Nanobody edits against a Rhodobacterales phage head-tail adaptor

Target, the phage head-tail adaptor: MRLIERVAFDELVGGGDSFGGKDKEPIERFSTRAEFTYLRGGEKVQAGRLSGTQAIVATVRKSVSTAVIGTDGTTRWQLRDIGKGTVYNIRAVEPNREKPRQYLDFICESGT

Starting nanobody, numbered sequentially: EVQLVESGGGLVQPGGSLRLSCAASGFKNFRNSYIGWVRRAPGKGEELVAYIDIRDGYTWYADSVKGRFTISADISKNTAYLQMNSLRVEDTAVYYCARDGNGHDPDDDEDYWGQGTLVTVSS

Every structure, gain, loss and neutral result here is computed rather than measured.

Note: Asp100Ile/Asp107Tyr is expected to greatly weaken the starting complex. In CDR3, Asp100 hydrogen-bonds to target Ser63, Ser65 and the Val64 backbone, while binder Asp107 has no lasting contact. The mutant cannot be placed reliably, plausibly because isoleucine cannot make those bonds.

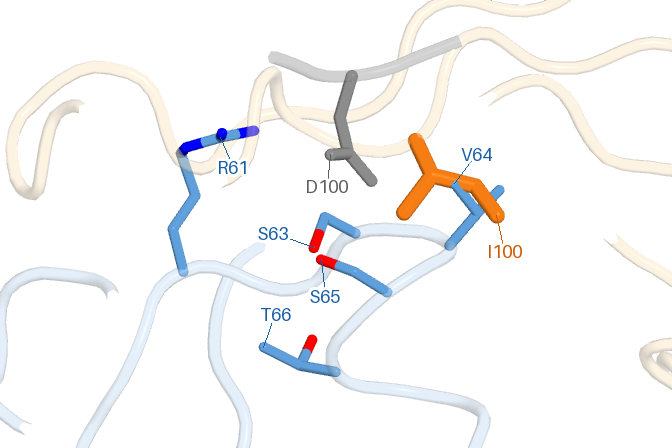
Asp100Ile near target Ser63, Val64 and Ser65, with the old side chain gray, the new one orange and target residues blue. Dashes in these pictures mark polar contacts in a single prediction; some don't hold up in repeat predictions, and the text doesn't count them.

Predicted effect on affinity, Asn102Ser/Asp109Phe: strongly detrimental. Asn102 in CDR3 hydrogen-bonds to target Thr32, Arg61, Ser63 and Ser65, and binder Asp109 forms salt bridges with target Arg33 and Arg61. No dependable binding mode emerges. Serine's shorter reach, the lost charge or both could be responsible.

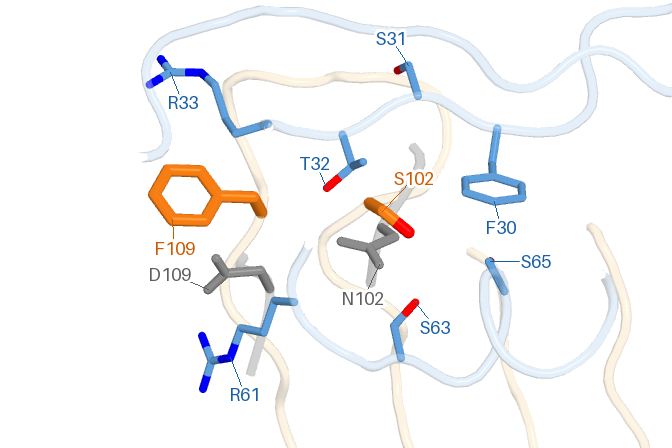
Asn102Ser/Asp109Phe among target Thr32, Arg33, Arg61, Ser63 and Ser65.

Summary for Asp100Glu/Gly103Ala: a neutral change in the prediction. In CDR3, Glu100 keeps the bonds to target Ser63 and Ser65, and the new alanine rests against target Ser31 and Thr32. The binder shifts, trading some contacts for others. The starting design remains the current lead.

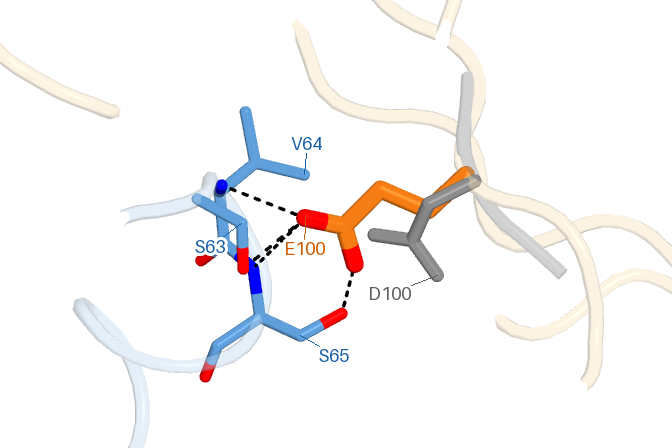
Asp100Glu beside target Ser63, Val64 and Ser65.

Note: Tyr58Asp is expected to weaken the complex severely. This CDR2 tyrosine lies against target Arg29 and hydrogen-bonds to target Glu11, and the mutant has no credible pose. Aspartate removes the ring and may also be repelled by that glutamate.

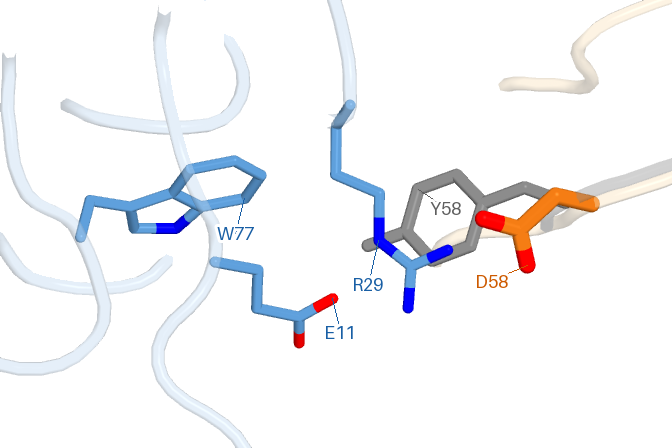
Tyr58Asp with target Glu11, Arg29 and Trp77.

Predicted effect on affinity, Gly103Ala alone: strongly beneficial. Alanine keeps a backbone hydrogen bond to target Ser31 and adds packing against target Arg6, Ser31 and Thr32, so its methyl probably fills spare room. The binder shifts, and its Tyr34 swaps a bond to the target's Arg29 backbone for bonds to Ser31. The comparison suggests that Asp100Glu cancels this benefit in the earlier pair. This mutant becomes the current lead.

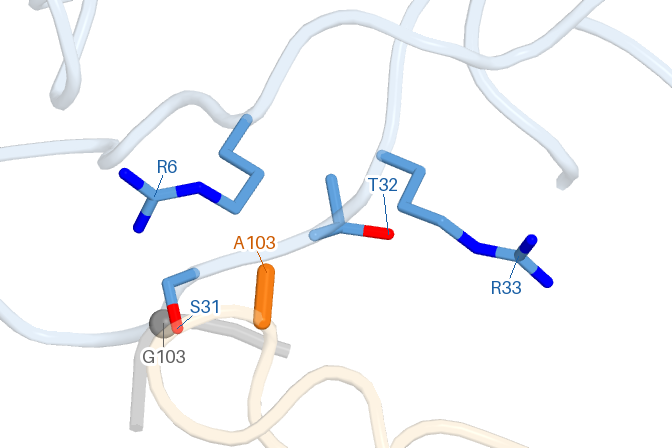
Gly103Ala beside target Arg6, Ser31 and Thr32.

Summary for Tyr34Leu: a large predicted setback. The CDR1 tyrosine sits against target Phe30 and hydrogen-bonds to target Ser31, whereas leucine only grazes target Ser65. The pose moves and binder Tyr51 loses its hold on that serine, so some of the cost may be indirect.

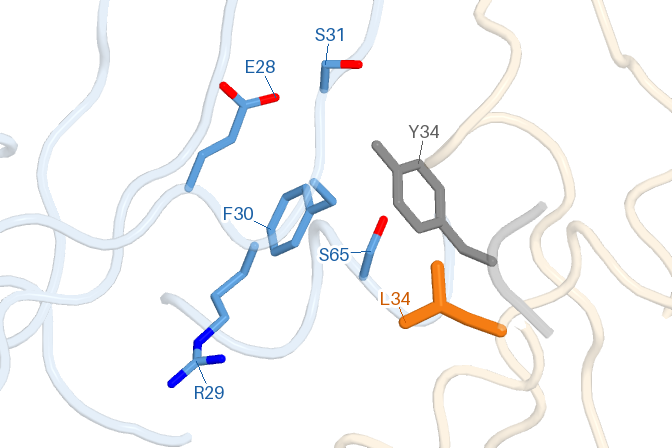
Tyr34Leu with target Phe30, Ser31 and Ser65.

Note: Tyr51Leu/Asn102Tyr is expected to weaken the complex. Tyr51 in CDR2 covers target Val64, Ser65 and Val68 and hydrogen-bonds to the serine, but leucine reaches only Val64. Binder Tyr102 gains packing and a bond to target Arg61, while binder Tyr34 and Ala103 lose their bonds to target Ser31. The gains apparently fall short of the losses.

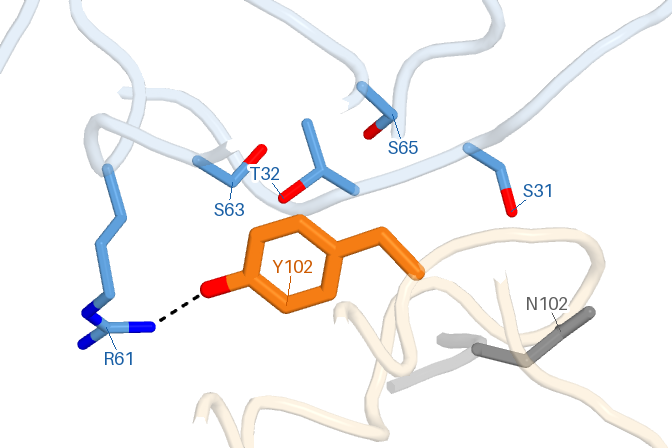
Asn102Tyr among target Ser31, Thr32, Arg61 and Ser63.

Predicted effect on affinity, Asp56Asn/His104Tyr: beneficial. Position 56 in CDR2 makes no stable contact in either form. Tyr104 in CDR3 retains histidine's hydrogen bond to target Glu28 and its contact with target Ile82, and the larger ring also reaches target Ser31. That makes it the likelier contributor, though neither edit is tested alone. Both join Gly103Ala in the current lead.

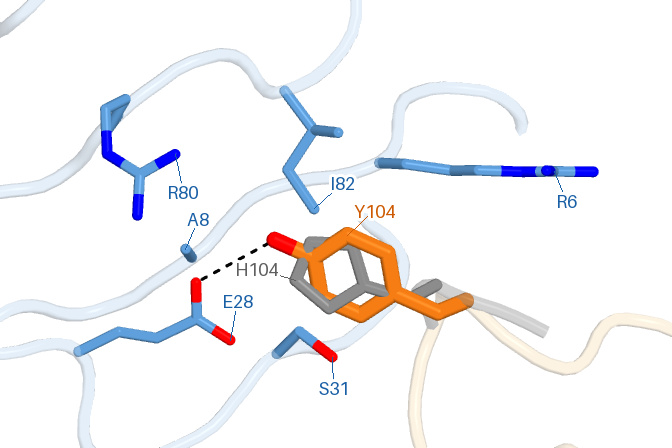
His104Tyr with target Glu28, Ser31 and Ile82.

Summary for Tyr104Leu/Asp111Tyr: a predicted setback. The leucine leaves target Glu28 and Ile82 for Arg6, Ser31 and Thr32. Binder position 111, also in CDR3, goes from brushing target Arg61 and Ser63 to resting on Ser63. Losing the bond to target Glu28 may matter, as may binder Tyr34 releasing target Ser31.

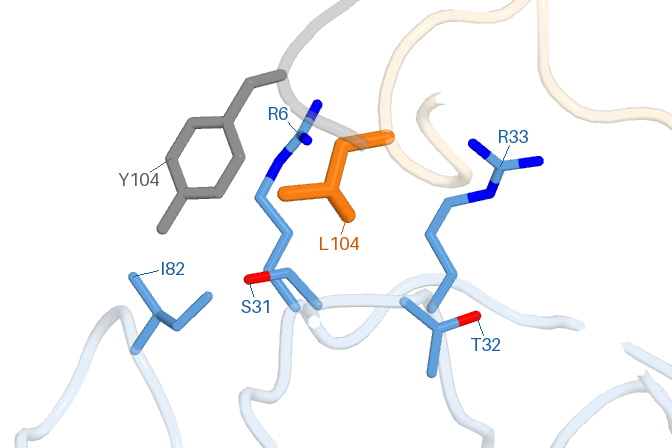
Tyr104Leu near target Arg6, Ser31, Thr32 and Ile82.

Note: Asp100Glu/Pro106Asp is expected to weaken the complex greatly. Binder Glu100 still bonds to target Ser63 and Ser65, and CDR3 position 106 trades packing against target Arg6 for a salt bridge with it. These contacts do not explain the drop. Glutamate's extra length or the loss of proline's rigidity might unsettle the loop.

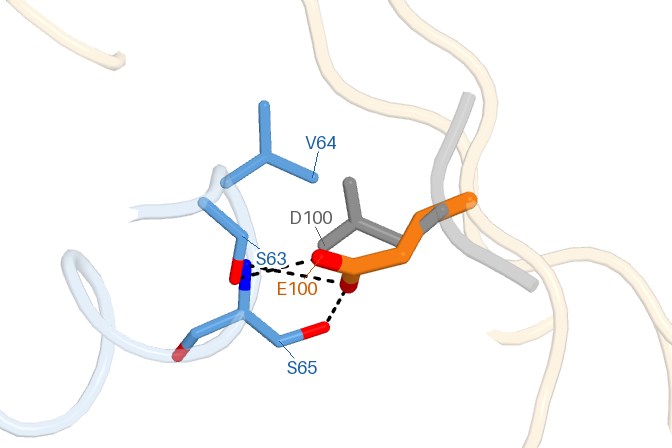
Asp100Glu with target Ser63, Val64 and Ser65.

Predicted effect on affinity, Asp100Leu/Tyr104Leu: strongly detrimental. The mutant's placement is uncertain, so its contacts cannot be read. Leucine side chains cannot replace the hydrogen bonds to target Ser63, Ser65 and Glu28, which probably deprives CDR3 of two polar anchors.

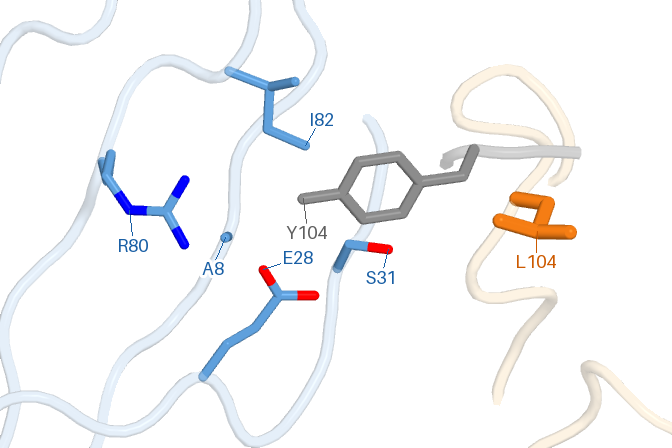
Tyr104Leu beside target Glu28, Ser31 and Ile82.

Summary for Tyr58Ser: a large predicted setback. Serine hydrogen-bonds to target Arg29 where tyrosine lies against it. Together with Tyr58Asp, this suggests that a small polar group cannot substitute for a broad ring along the arginine.

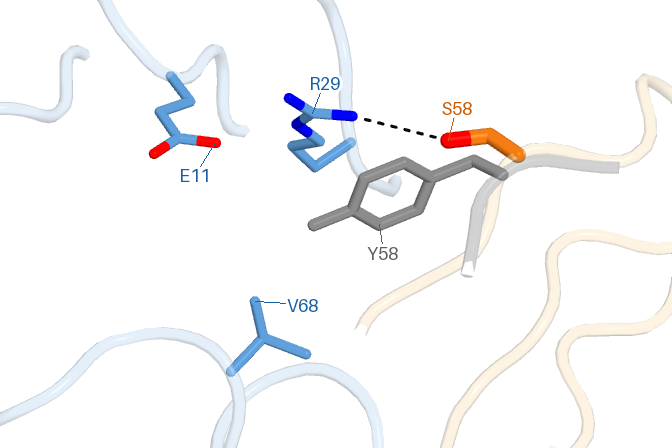
Tyr58Ser near target Glu11, Arg29 and Val68.

Note: Tyr34Leu/Arg55Leu is expected to leave the complex about unchanged. Binder Leu34 touches target Phe30 but loses the bonds to target Ser31, which binder Asn102 now engages. In CDR2, position 55 gives up its salt bridge to target Glu28. The contacts do not settle why Tyr34Leu is tolerated here but costly alone in the earlier lead. Neither edit is kept.

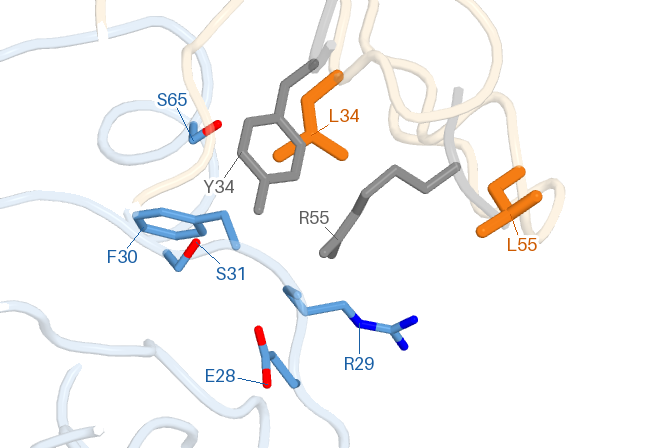
Tyr34Leu/Arg55Leu with target Glu28, Phe30 and Ser31.

Predicted effect on affinity, Asp100Val: strongly detrimental. Valine leans on target Val64 but forfeits the hydrogen bonds to target Ser63 and Ser65. With no other contact changing, this is the clearest sign that these serines favor a hydrogen-bond acceptor over a hydrophobic partner.

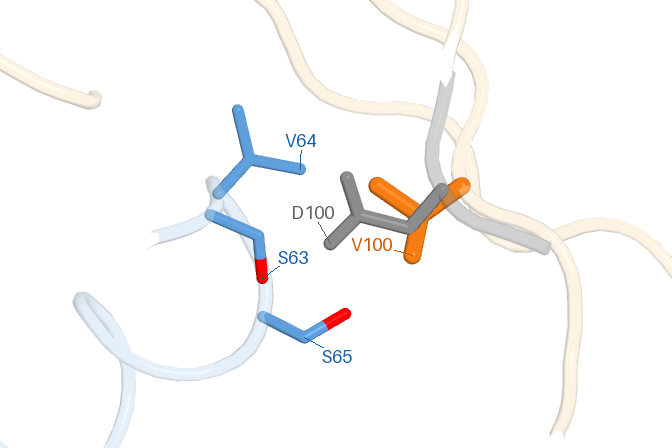
Asp100Val facing target Ser63, Val64 and Ser65.

Summary for Tyr34Trp: a large predicted setback. Tryptophan contacts target Arg29 and Phe30 but makes none of tyrosine's bonds to target Ser31. Binder Tyr51 also comes away from target Val64 and Ser65, suggesting that the bulkier ring disturbs the neighboring fit.

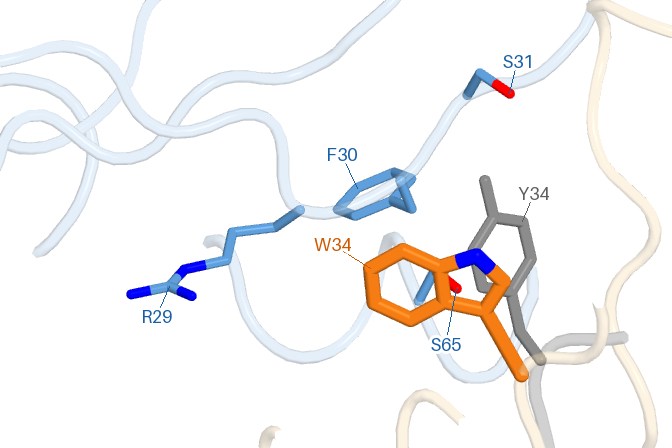
Tyr34Trp among target Arg29, Phe30, Ser31 and Ser65.

Note: Asp100Trp/Tyr104His is expected to weaken the complex severely. Like valine, tryptophan touches target Val64 without bonding to the flanking serines, and binder Tyr51 loses target Ser65 too. Histidine keeps target Glu28 and Ile82 but misses Ser31. Both edits may contribute, with Asp100Val pointing to position 100 as the larger cost.

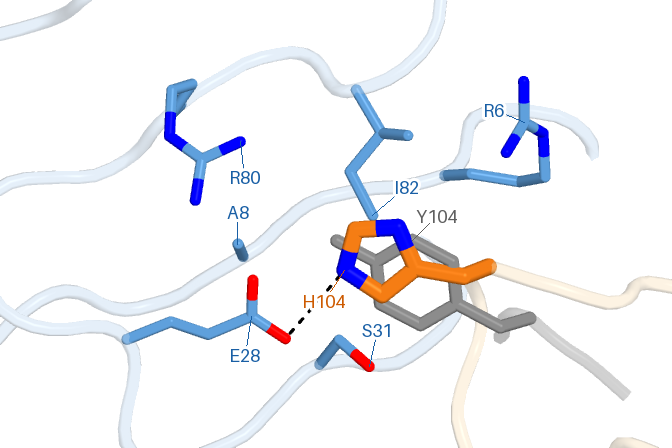
Tyr104His with target Glu28, Ser31 and Ile82.

Effect on affinity, Arg55Ile/Asp109Pro: essentially none expected. The salt bridges to target Glu28 and Arg33 both disappear, and neither new residue holds a contact. These ion pairs may contribute little, perhaps because water competes for the charges. The current lead stays.

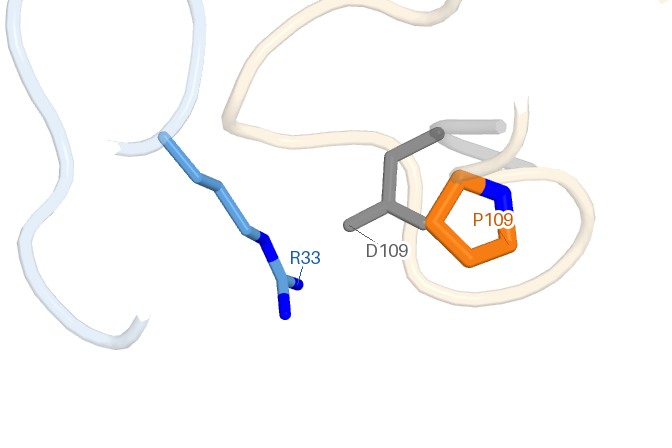
Asp109Pro beside target Arg33.

Summary for Tyr51Leu/Pro106Asp: a predicted setback. Leucine fits against target Phe30, Val64 and Ser65 but loses the Ser65 hydrogen bond and the reach to Val68. Binder Asp106 has no steady partner this time, leaving proline's contact with target Arg6 unreplaced. Either loss could account for the result.

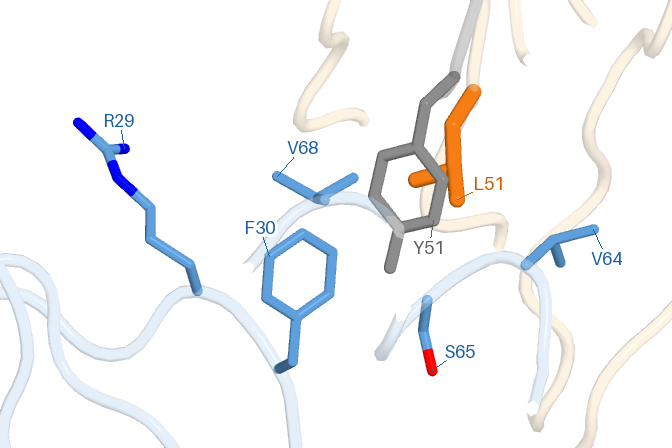
Tyr51Leu among target Phe30, Val64, Ser65 and Val68.

Note: Tyr34Trp/Tyr104Leu is expected to weaken the complex. Tryptophan only skims the surface, and leucine again moves from target Glu28 and Ile82 toward Arg6 and Thr32. The hydrogen bonds of both tyrosines are lost, a likely cost, though the contacts leave unclear why the drop is milder than with Tyr34Trp alone.

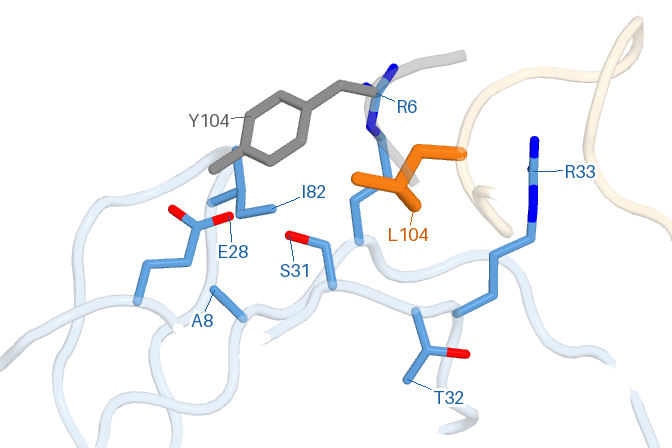
Tyr104Leu near target Arg6, Glu28, Thr32 and Ile82.

The best design overall is Asp56Asn/Gly103Ala/His104Tyr, with a confidently modelled interface and far better predicted binding than the start: EVQLVESGGGLVQPGGSLRLSCAASGFKNFRNSYIGWVRRAPGKGEELVAYIDIRNGYTWYADSVKGRFTISADISKNTAYLQMNSLRVEDTAVYYCARDGNAYDPDDDEDYWGQGTLVTVSS

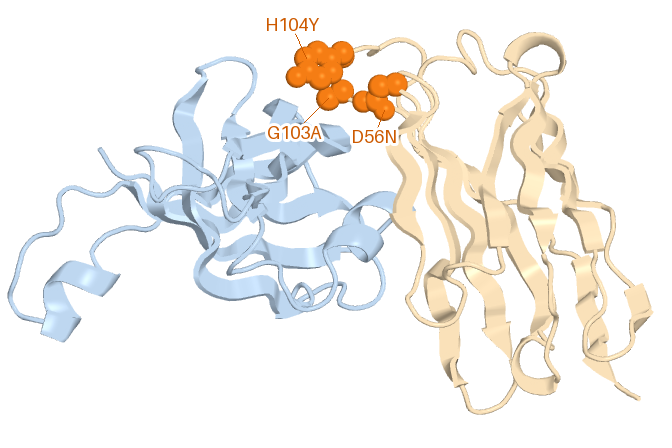
The final complex, target pale blue and binder pale orange, with the side chains of Asp56Asn/Gly103Ala/His104Tyr as orange spheres.

The predictions favor a binder that holds both the target's Ser63 to Val68 stretch and its Glu28 to Thr32 strand. On the first, binder position 100 does best as aspartate, a short acceptor for the two serines. Binder Tyr51 adds a hydrogen bond and packing, while binder Leu48, Trp60, Ala98 and Trp113, all untested, cover the nearby hydrophobic residues.

Along the strand, the favored binder residues are alanine at 103 for close packing, an aromatic ring at 58 against target Arg29, and tyrosines at 34 and 104 that combine packing with hydrogen bonds to target Ser31 and Glu28. The gain with Tyr104 is seen only alongside Asp56Asn.

The predictions disfavor hydrophobic or longer side chains at binder position 100, small polar ones at 58 and tryptophan at 34, where leucine's effect depends on context. Leucine at 51 or 104 and aspartate at 106 also fare poorly, though each is tested only in pairs. The salt bridges from binder Arg55 and Asp109 appear dispensable in the final design.